Scientist: The target is a DUF3830 family protein from an Actinomycetes bacterium.

Target sequence: MRVQDEIVFRFLDEGVAASARLLREREAPETCRVVLDALPAAGLARHGIYSGSEVYLVLPVLLAPPREHATTIVGPGDVGFLTVEKGSGYGIEENYSEVCWFYDLDATPSMPEGPIAVNVFARLYDADAFFAVCRRMRLEGAKRLEIARA

Starting binder: SIKDFLKKQLSDNFSKQPELQPLIKKLFDSTDKAEQKSALEQIKKIIKEKNLGDPEFVDRQAKFIKKIAIN

Predicted complex (target, then binder):
């Protein structure tokens, strides 16, 4: 009797992965549900430009969970969800949604106009090797990544 | 301000690229629009040449940066 409590992030070319524990009982049940239903999701993960130590993956489908556990204050291992509506910020010409994760202390989820809240719905753990790959994306750029059910 | 925020975040994001730092400073701090435009184009070129990000991503983001940074 196994409840789906974890998702796995995998850098496909590097062969490095980490698990994240879902915050599905209290903090972000609807976010967890809609994200799980969209997995597996894969694409080019990109390092953030305005958010410090942030990496994100734009999802191939638009998901719009309600605001849950939404915060601009994040730390290493936090996994957030963001739905961006057309016209909500500078240069936002389409609706989209993304999963973002933070791998060091100097992270603030942001758009060019400043900090924004994201739904923190999971936490990565035992992720030092995974974070090391994230960190070198500042030098290496975008990387192929998959998020899947554990 | 938005401009100060972007300058700081770009400088921090490319902290491992010392050649970009004077260009970022010039882009945000110069009073000469032609100098700012040249710095932006050099930043884009270096990012693309050194694979510091997806070239398509760089082009899309440069549009946002140009409006905020160049007078």

Colleague: Every structure and outcome here is a computational prediction, not an assay result.

Scientist: The first round swaps the binder's Q17→H. What does the glutamine touch, and what happens?

Colleague: It sits in a loop, grazing the target's R138 and L139. The swap is predicted to weaken binding. The variant has no reliable pose, so the cause is unclear, and the starting design remains the baseline.

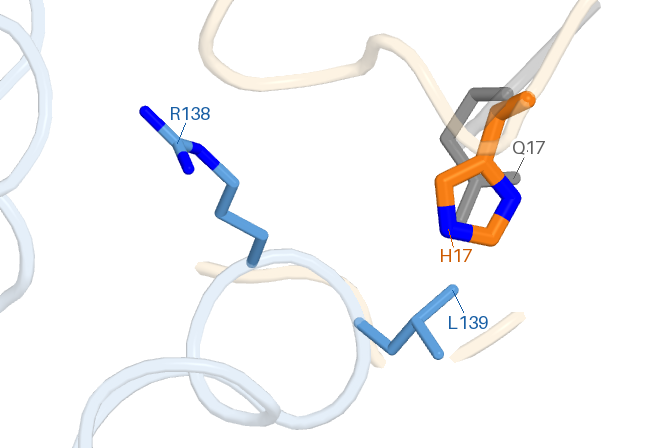
Q17→H, overlaid on the earlier pose near target R138 and L139, with the old side chain gray, the new one orange and target residues blue. Only one of the repeated predictions is pictured each time, with dashes for its possible hydrogen bonds; the text goes by what most predictions agree on, which may be fewer bonds.

Scientist: What about F5→I, in the binder's helix 1?

Colleague: F5 lies against the target's loop residues S110, P112 and G114. The variant ranks worse and cannot be placed with confidence. A flat ring may suit that proline and glycine surface better than a branched chain does.

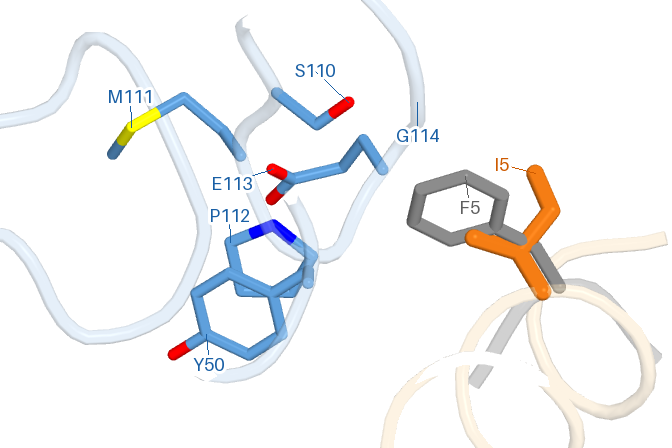
F5→I, overlaid on the earlier pose, with target Y50 and S110 through G114.

Scientist: And Q9→K, a turn further along?

Colleague: Q9 rests against target Y50 and hydrogen-bonds to its backbone. Predicted binding is essentially unchanged, so the baseline stays. Lysine keeps the packing without the hydrogen bond, suggesting that the bond is dispensable here.

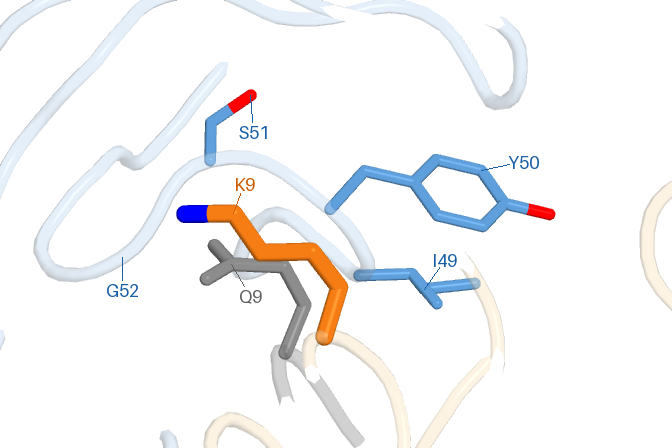
Q9→K beside target I49, Y50, S51 and G52.

Scientist: Back at the ring against target S110, P112 and G114, how does F5→R fare?

Colleague: It is computed to be unfavorable, and no dependable pose emerges. A flexible, charged side chain probably cannot reproduce the ring's nonpolar packing.

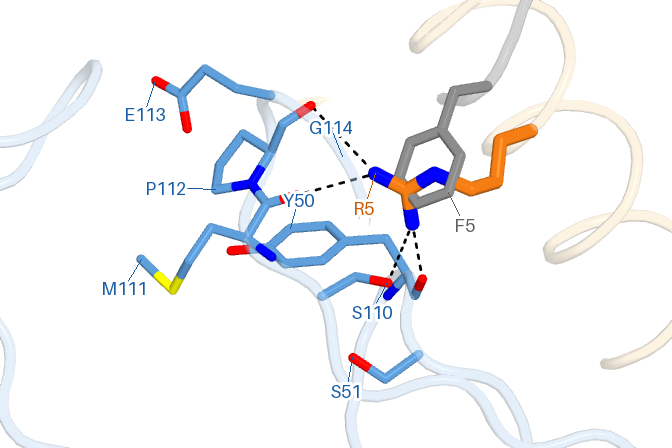
F5→R with target Y50, S51 and S110 through G114.

Scientist: What happens with L52→I + F64→V?

Colleague: The binder's loop residue L52 touches target L139, while F64 in helix 4 meets target Y90 and G91. The pair makes a poorer predicted binder, with an uncertain pose. Valine may be too short to replace the ring, but neither swap is tested alone.

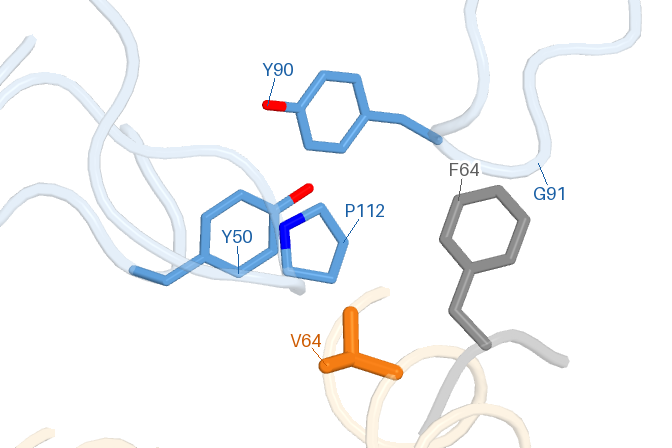
F64→V with target Y50, Y90, G91 and P112.

Scientist: And K16→Q?

Colleague: K16, in the loop after helix 1, leans on target L139. The swap is predicted to strengthen binding greatly and enters the baseline. Glutamine touches the same leucine, so that contact doesn't explain the gain. Removing a positive charge near target R138 might help.

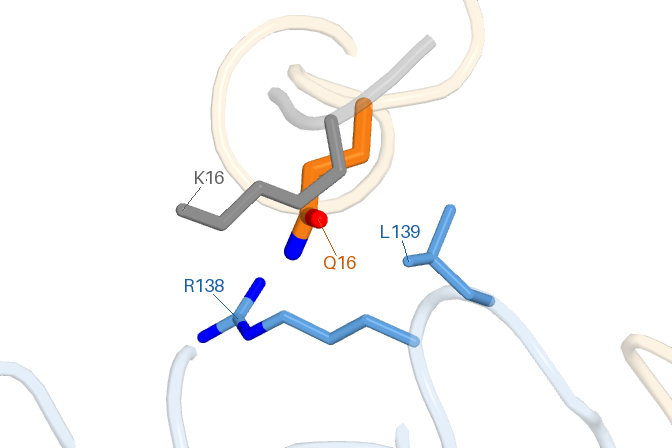
K16→Q beside target R138 and L139.

Scientist: What does N51→I + D54→Y do to that baseline?

Colleague: Both lie in the loop before helix 4. N51 contacts target A142, with a hydrogen bond between their backbones, and D54 forms a salt bridge with target R46. The variant ranks far worse. I51 only skims target R138, L139 and G141, and Y54 hardly reaches A142. The loop seems to lose both footholds, though the blame can't be divided.

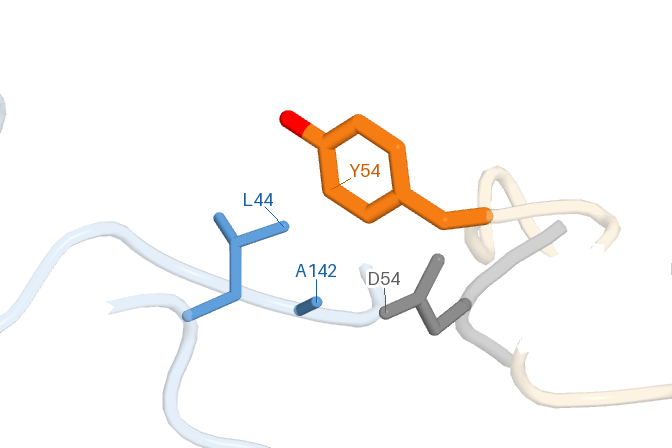
D54→Y near target L44 and A142, with the old binder overlaid on the new pose.

Scientist: How about Q9→M + F57→Y?

Colleague: Q9 bonds to the backbone of target Y50, and F57 in helix 4 sits against target Y96. Together the swaps are predicted to impair binding. Methionine contacts target Y50 and S51 without the bond, while tyrosine only brushes target V58 and Y96. Since lysine loses that bond harmlessly, looser packing at 57 is a plausible but unproven cause.

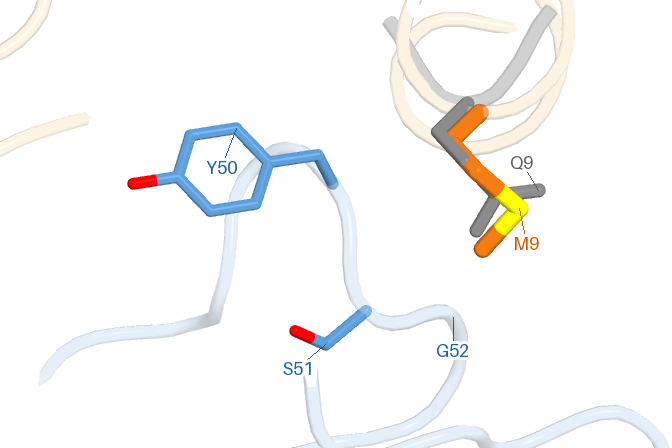
Q9→M with target Y50, S51 and G52.

Scientist: And F5→M + L6→S, in helix 1?

Colleague: In this baseline F5 covers target S110, G114 and P115, and L6 meets target Y50 and P112. The pair is computed to be strongly unfavorable. Neither new residue holds a steady contact, and binder I2 and Q9 lose packing too. The helix probably needs its hydrophobic bulk here.

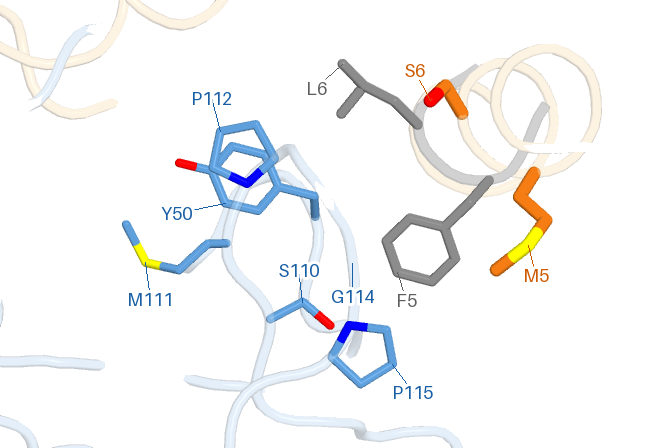
F5→M + L6→S with target Y50, S110, P112, G114 and P115.

Scientist: This round is N51→E + D54→H, replacing the residues that hold target A142 and R46. What follows?

Colleague: The pair is predicted to improve binding, and both swaps join the baseline. E51 keeps the backbone bond to A142, and H54 lies against target R46 and Y56. The salt bridge to R46 goes, as do those from binder R60 and K63 to target E94 and E93. Keeping the loop seated may matter more than charge pairing, though neither swap can take sole credit.

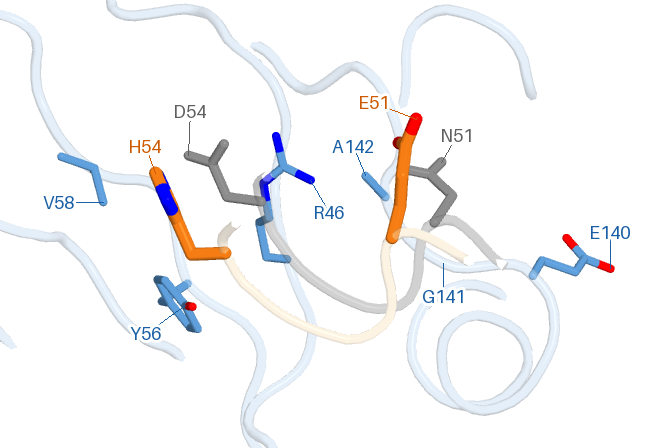
N51→E + D54→H with target R46, Y56, G141 and A142.

Scientist: What about L52→W, in the same loop?

Colleague: L52 now lightly touches target H47, I49, M137 through L139, and G141. The variant is a much poorer predicted binder. Tryptophan bonds to the backbone of M137 and presses on R138 and G141, but binder H54 loses its packing against target R46. The large ring may displace the loop even while adding contacts.

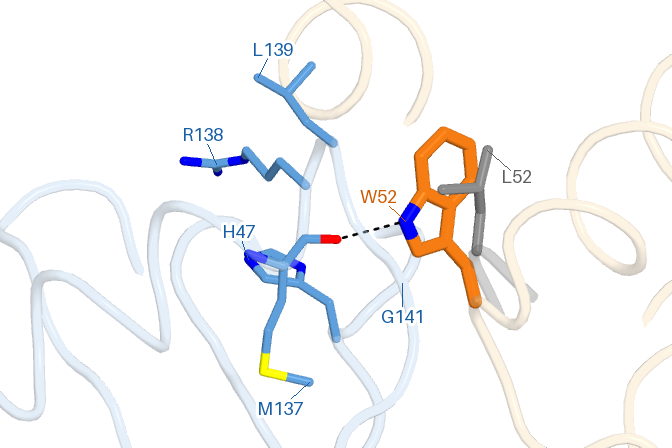
L52→W among target H47, M137, R138, L139 and G141.

Scientist: And Q61→D, in helix 4?

Colleague: Q61 contacts target I49 and Y50, hydrogen-bonding to the latter. This design ranks far better and becomes the baseline. Aspartate keeps the bond and nestles against target Y50 and P112. Binder F5 also gains Y50, and binder R60 bonds to target Y96. The shorter side chain may let both helices settle more snugly.

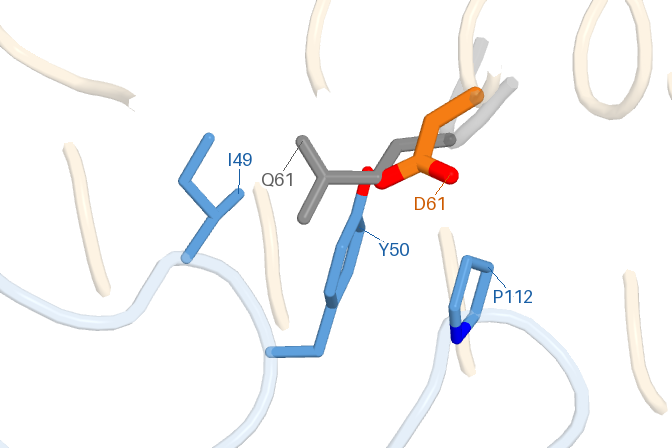
Q61→D with target I49, Y50 and P112.

Scientist: How does P55→K do?

Colleague: P55, at the start of helix 4, just grazes target R46. The swap is predicted to weaken binding sharply. Lysine lies against R46, but binder H54 loses that contact and binder E51 loses its packing with target A142. Proline's rigidity may hold the neighboring loop in place.

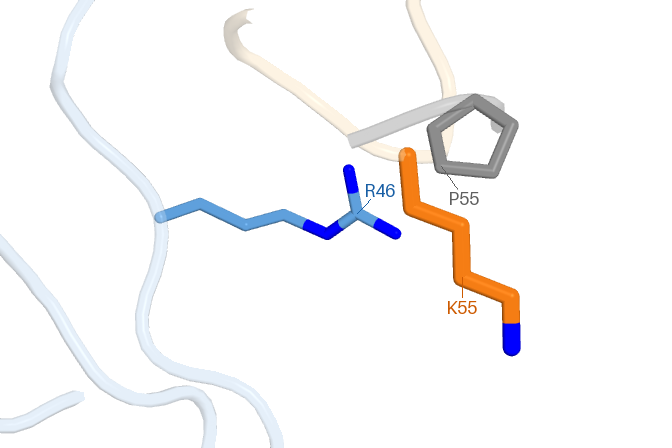
P55→K beside target R46.

Scientist: What of Q9→W + K50→Q?

Colleague: Q9 holds target Y50, while K50 in helix 3 skims target E140 and G141. The combination is computed to be highly unfavorable. W9 keeps the backbone bond and reaches target T108, and Q50 makes only glancing contacts. However, binder F5 and L6 both lose Y50, so tryptophan may crowd its neighbors, though its effect isn't isolated.

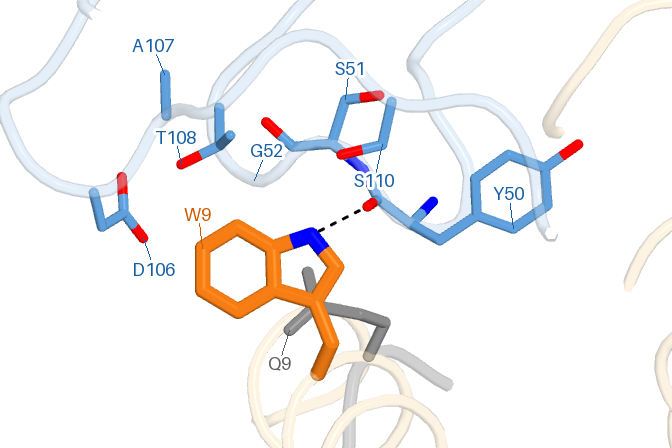
Q9→W with target Y50, S51, G52, T108 and S110.

Scientist: And P55→T, at the proline that grazes target R46?

Colleague: It ranks far worse. Threonine makes no steady contact, and binder E51 again loses its packing with target A142. With a neutral and a charged replacement both costly, backbone shape is the likelier explanation.

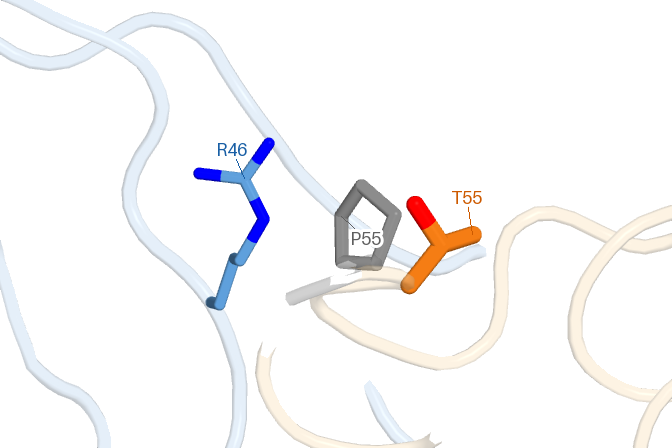
P55→T beside target R46.

Scientist: What does G53→E do?

Colleague: This loop glycine hydrogen-bonds through its backbone to target R46. Replacing it is predicted to impair binding severely. Glutamate finds no lasting contact, and the packing of binder E51 against target A142 disappears. The loop may need a conformation that glycine adopts most easily.

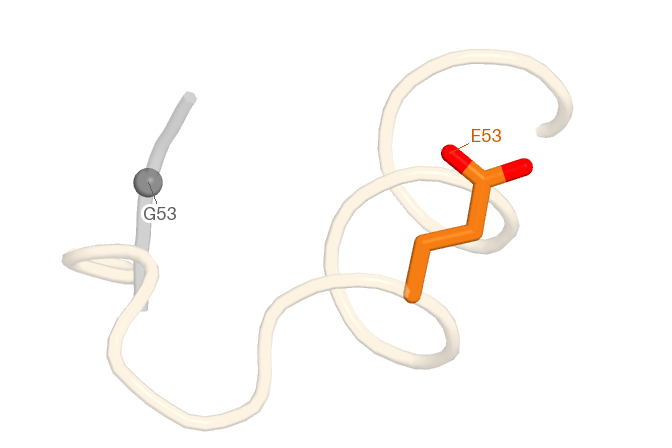
G53→E, with the old binder overlaid on the new pose and no target residue close enough to draw.

Scientist: How about R60→H, in helix 4?

Colleague: R60 runs along target G91 and I92 and hydrogen-bonds to target Y96. The result is a far poorer predicted binder. Histidine keeps the packing but bonds to the backbone of target Y90 instead. It presumably lacks the reach to get to Y96.

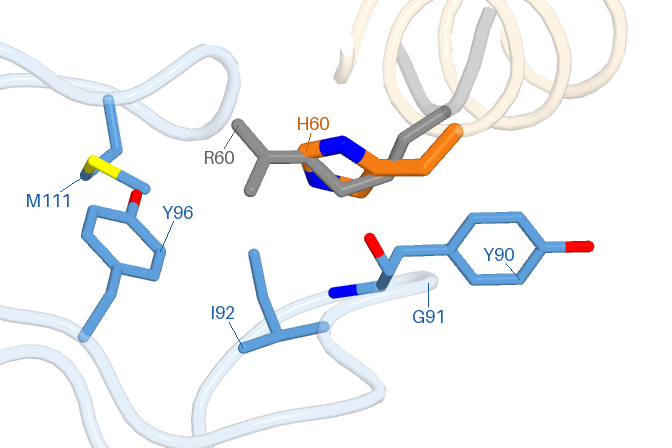
R60→H with target Y90, G91, I92 and Y96.

Scientist: And D61→Y?

Colleague: D61 bonds to target Y50 and touches target P112. Tyrosine is predicted to weaken binding. It contacts both, plus target I49, but the hydrogen bond goes and binder F5 and L6 lose Y50. A small polar group seems to fit this crowded spot better.

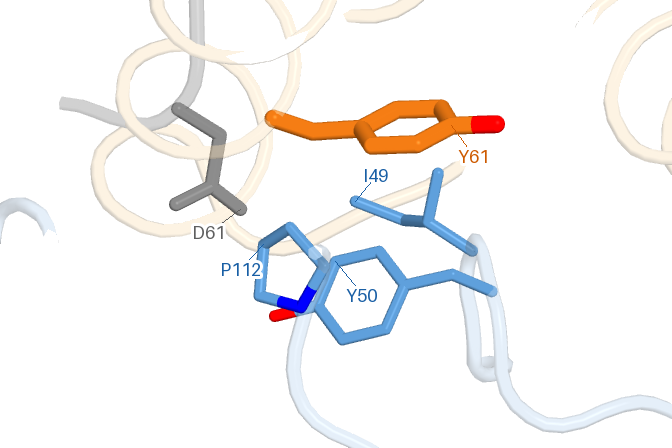
D61→Y with target I49, Y50 and P112.

Scientist: Which design is best overall?

Colleague: The one carrying K16→Q + N51→E + D54→H + Q61→D. It ranks far better than the start, and its interface is confidently predicted.

Final binder: SIKDFLKKQLSDNFSQQPELQPLIKKLFDSTDKAEQKSALEQIKKIIKEKELGHPEFVDRDAKFIKKIAIN

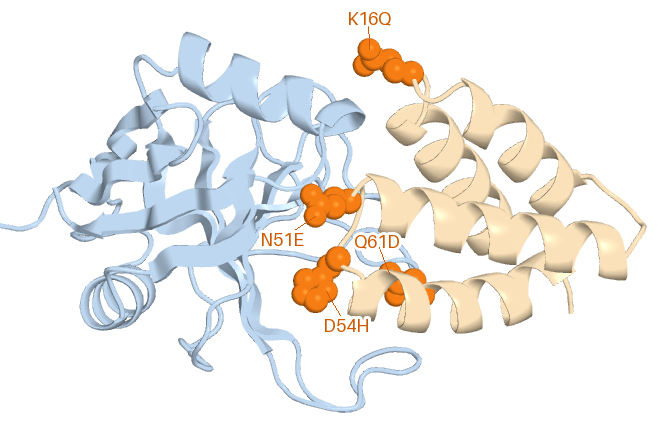
The final complex, with the target pale blue, the binder pale orange and side chains that differ from the start as orange spheres.

Scientist: So what does this target want from a binder?

Colleague: The predictions favor close packing around target Y50 and P112, from an aromatic F5, a hydrophobic L6 and a short, hydrogen-bonding D61. Along helix 4, they favor a long R60 that reaches target Y96. The best design also keeps aromatic F57 against target Y56, V58 and Y96, and F64 against target Y90 and P112, though these two, like L6, are changed only in pairs.

In the binder's loops, they favor neutral glutamine over lysine at 16, and E51 together with H54. The backbones of E51 and G53 bond to target A142 and R46, in a shape that glycine at 53 and proline at 55 probably support.

They disfavor replacing that glycine or proline, removing the ring at 5, putting histidine at 17 or 60, and adding large aromatics at 52, 61 and possibly 9, where new contacts come with the loss of neighboring ones.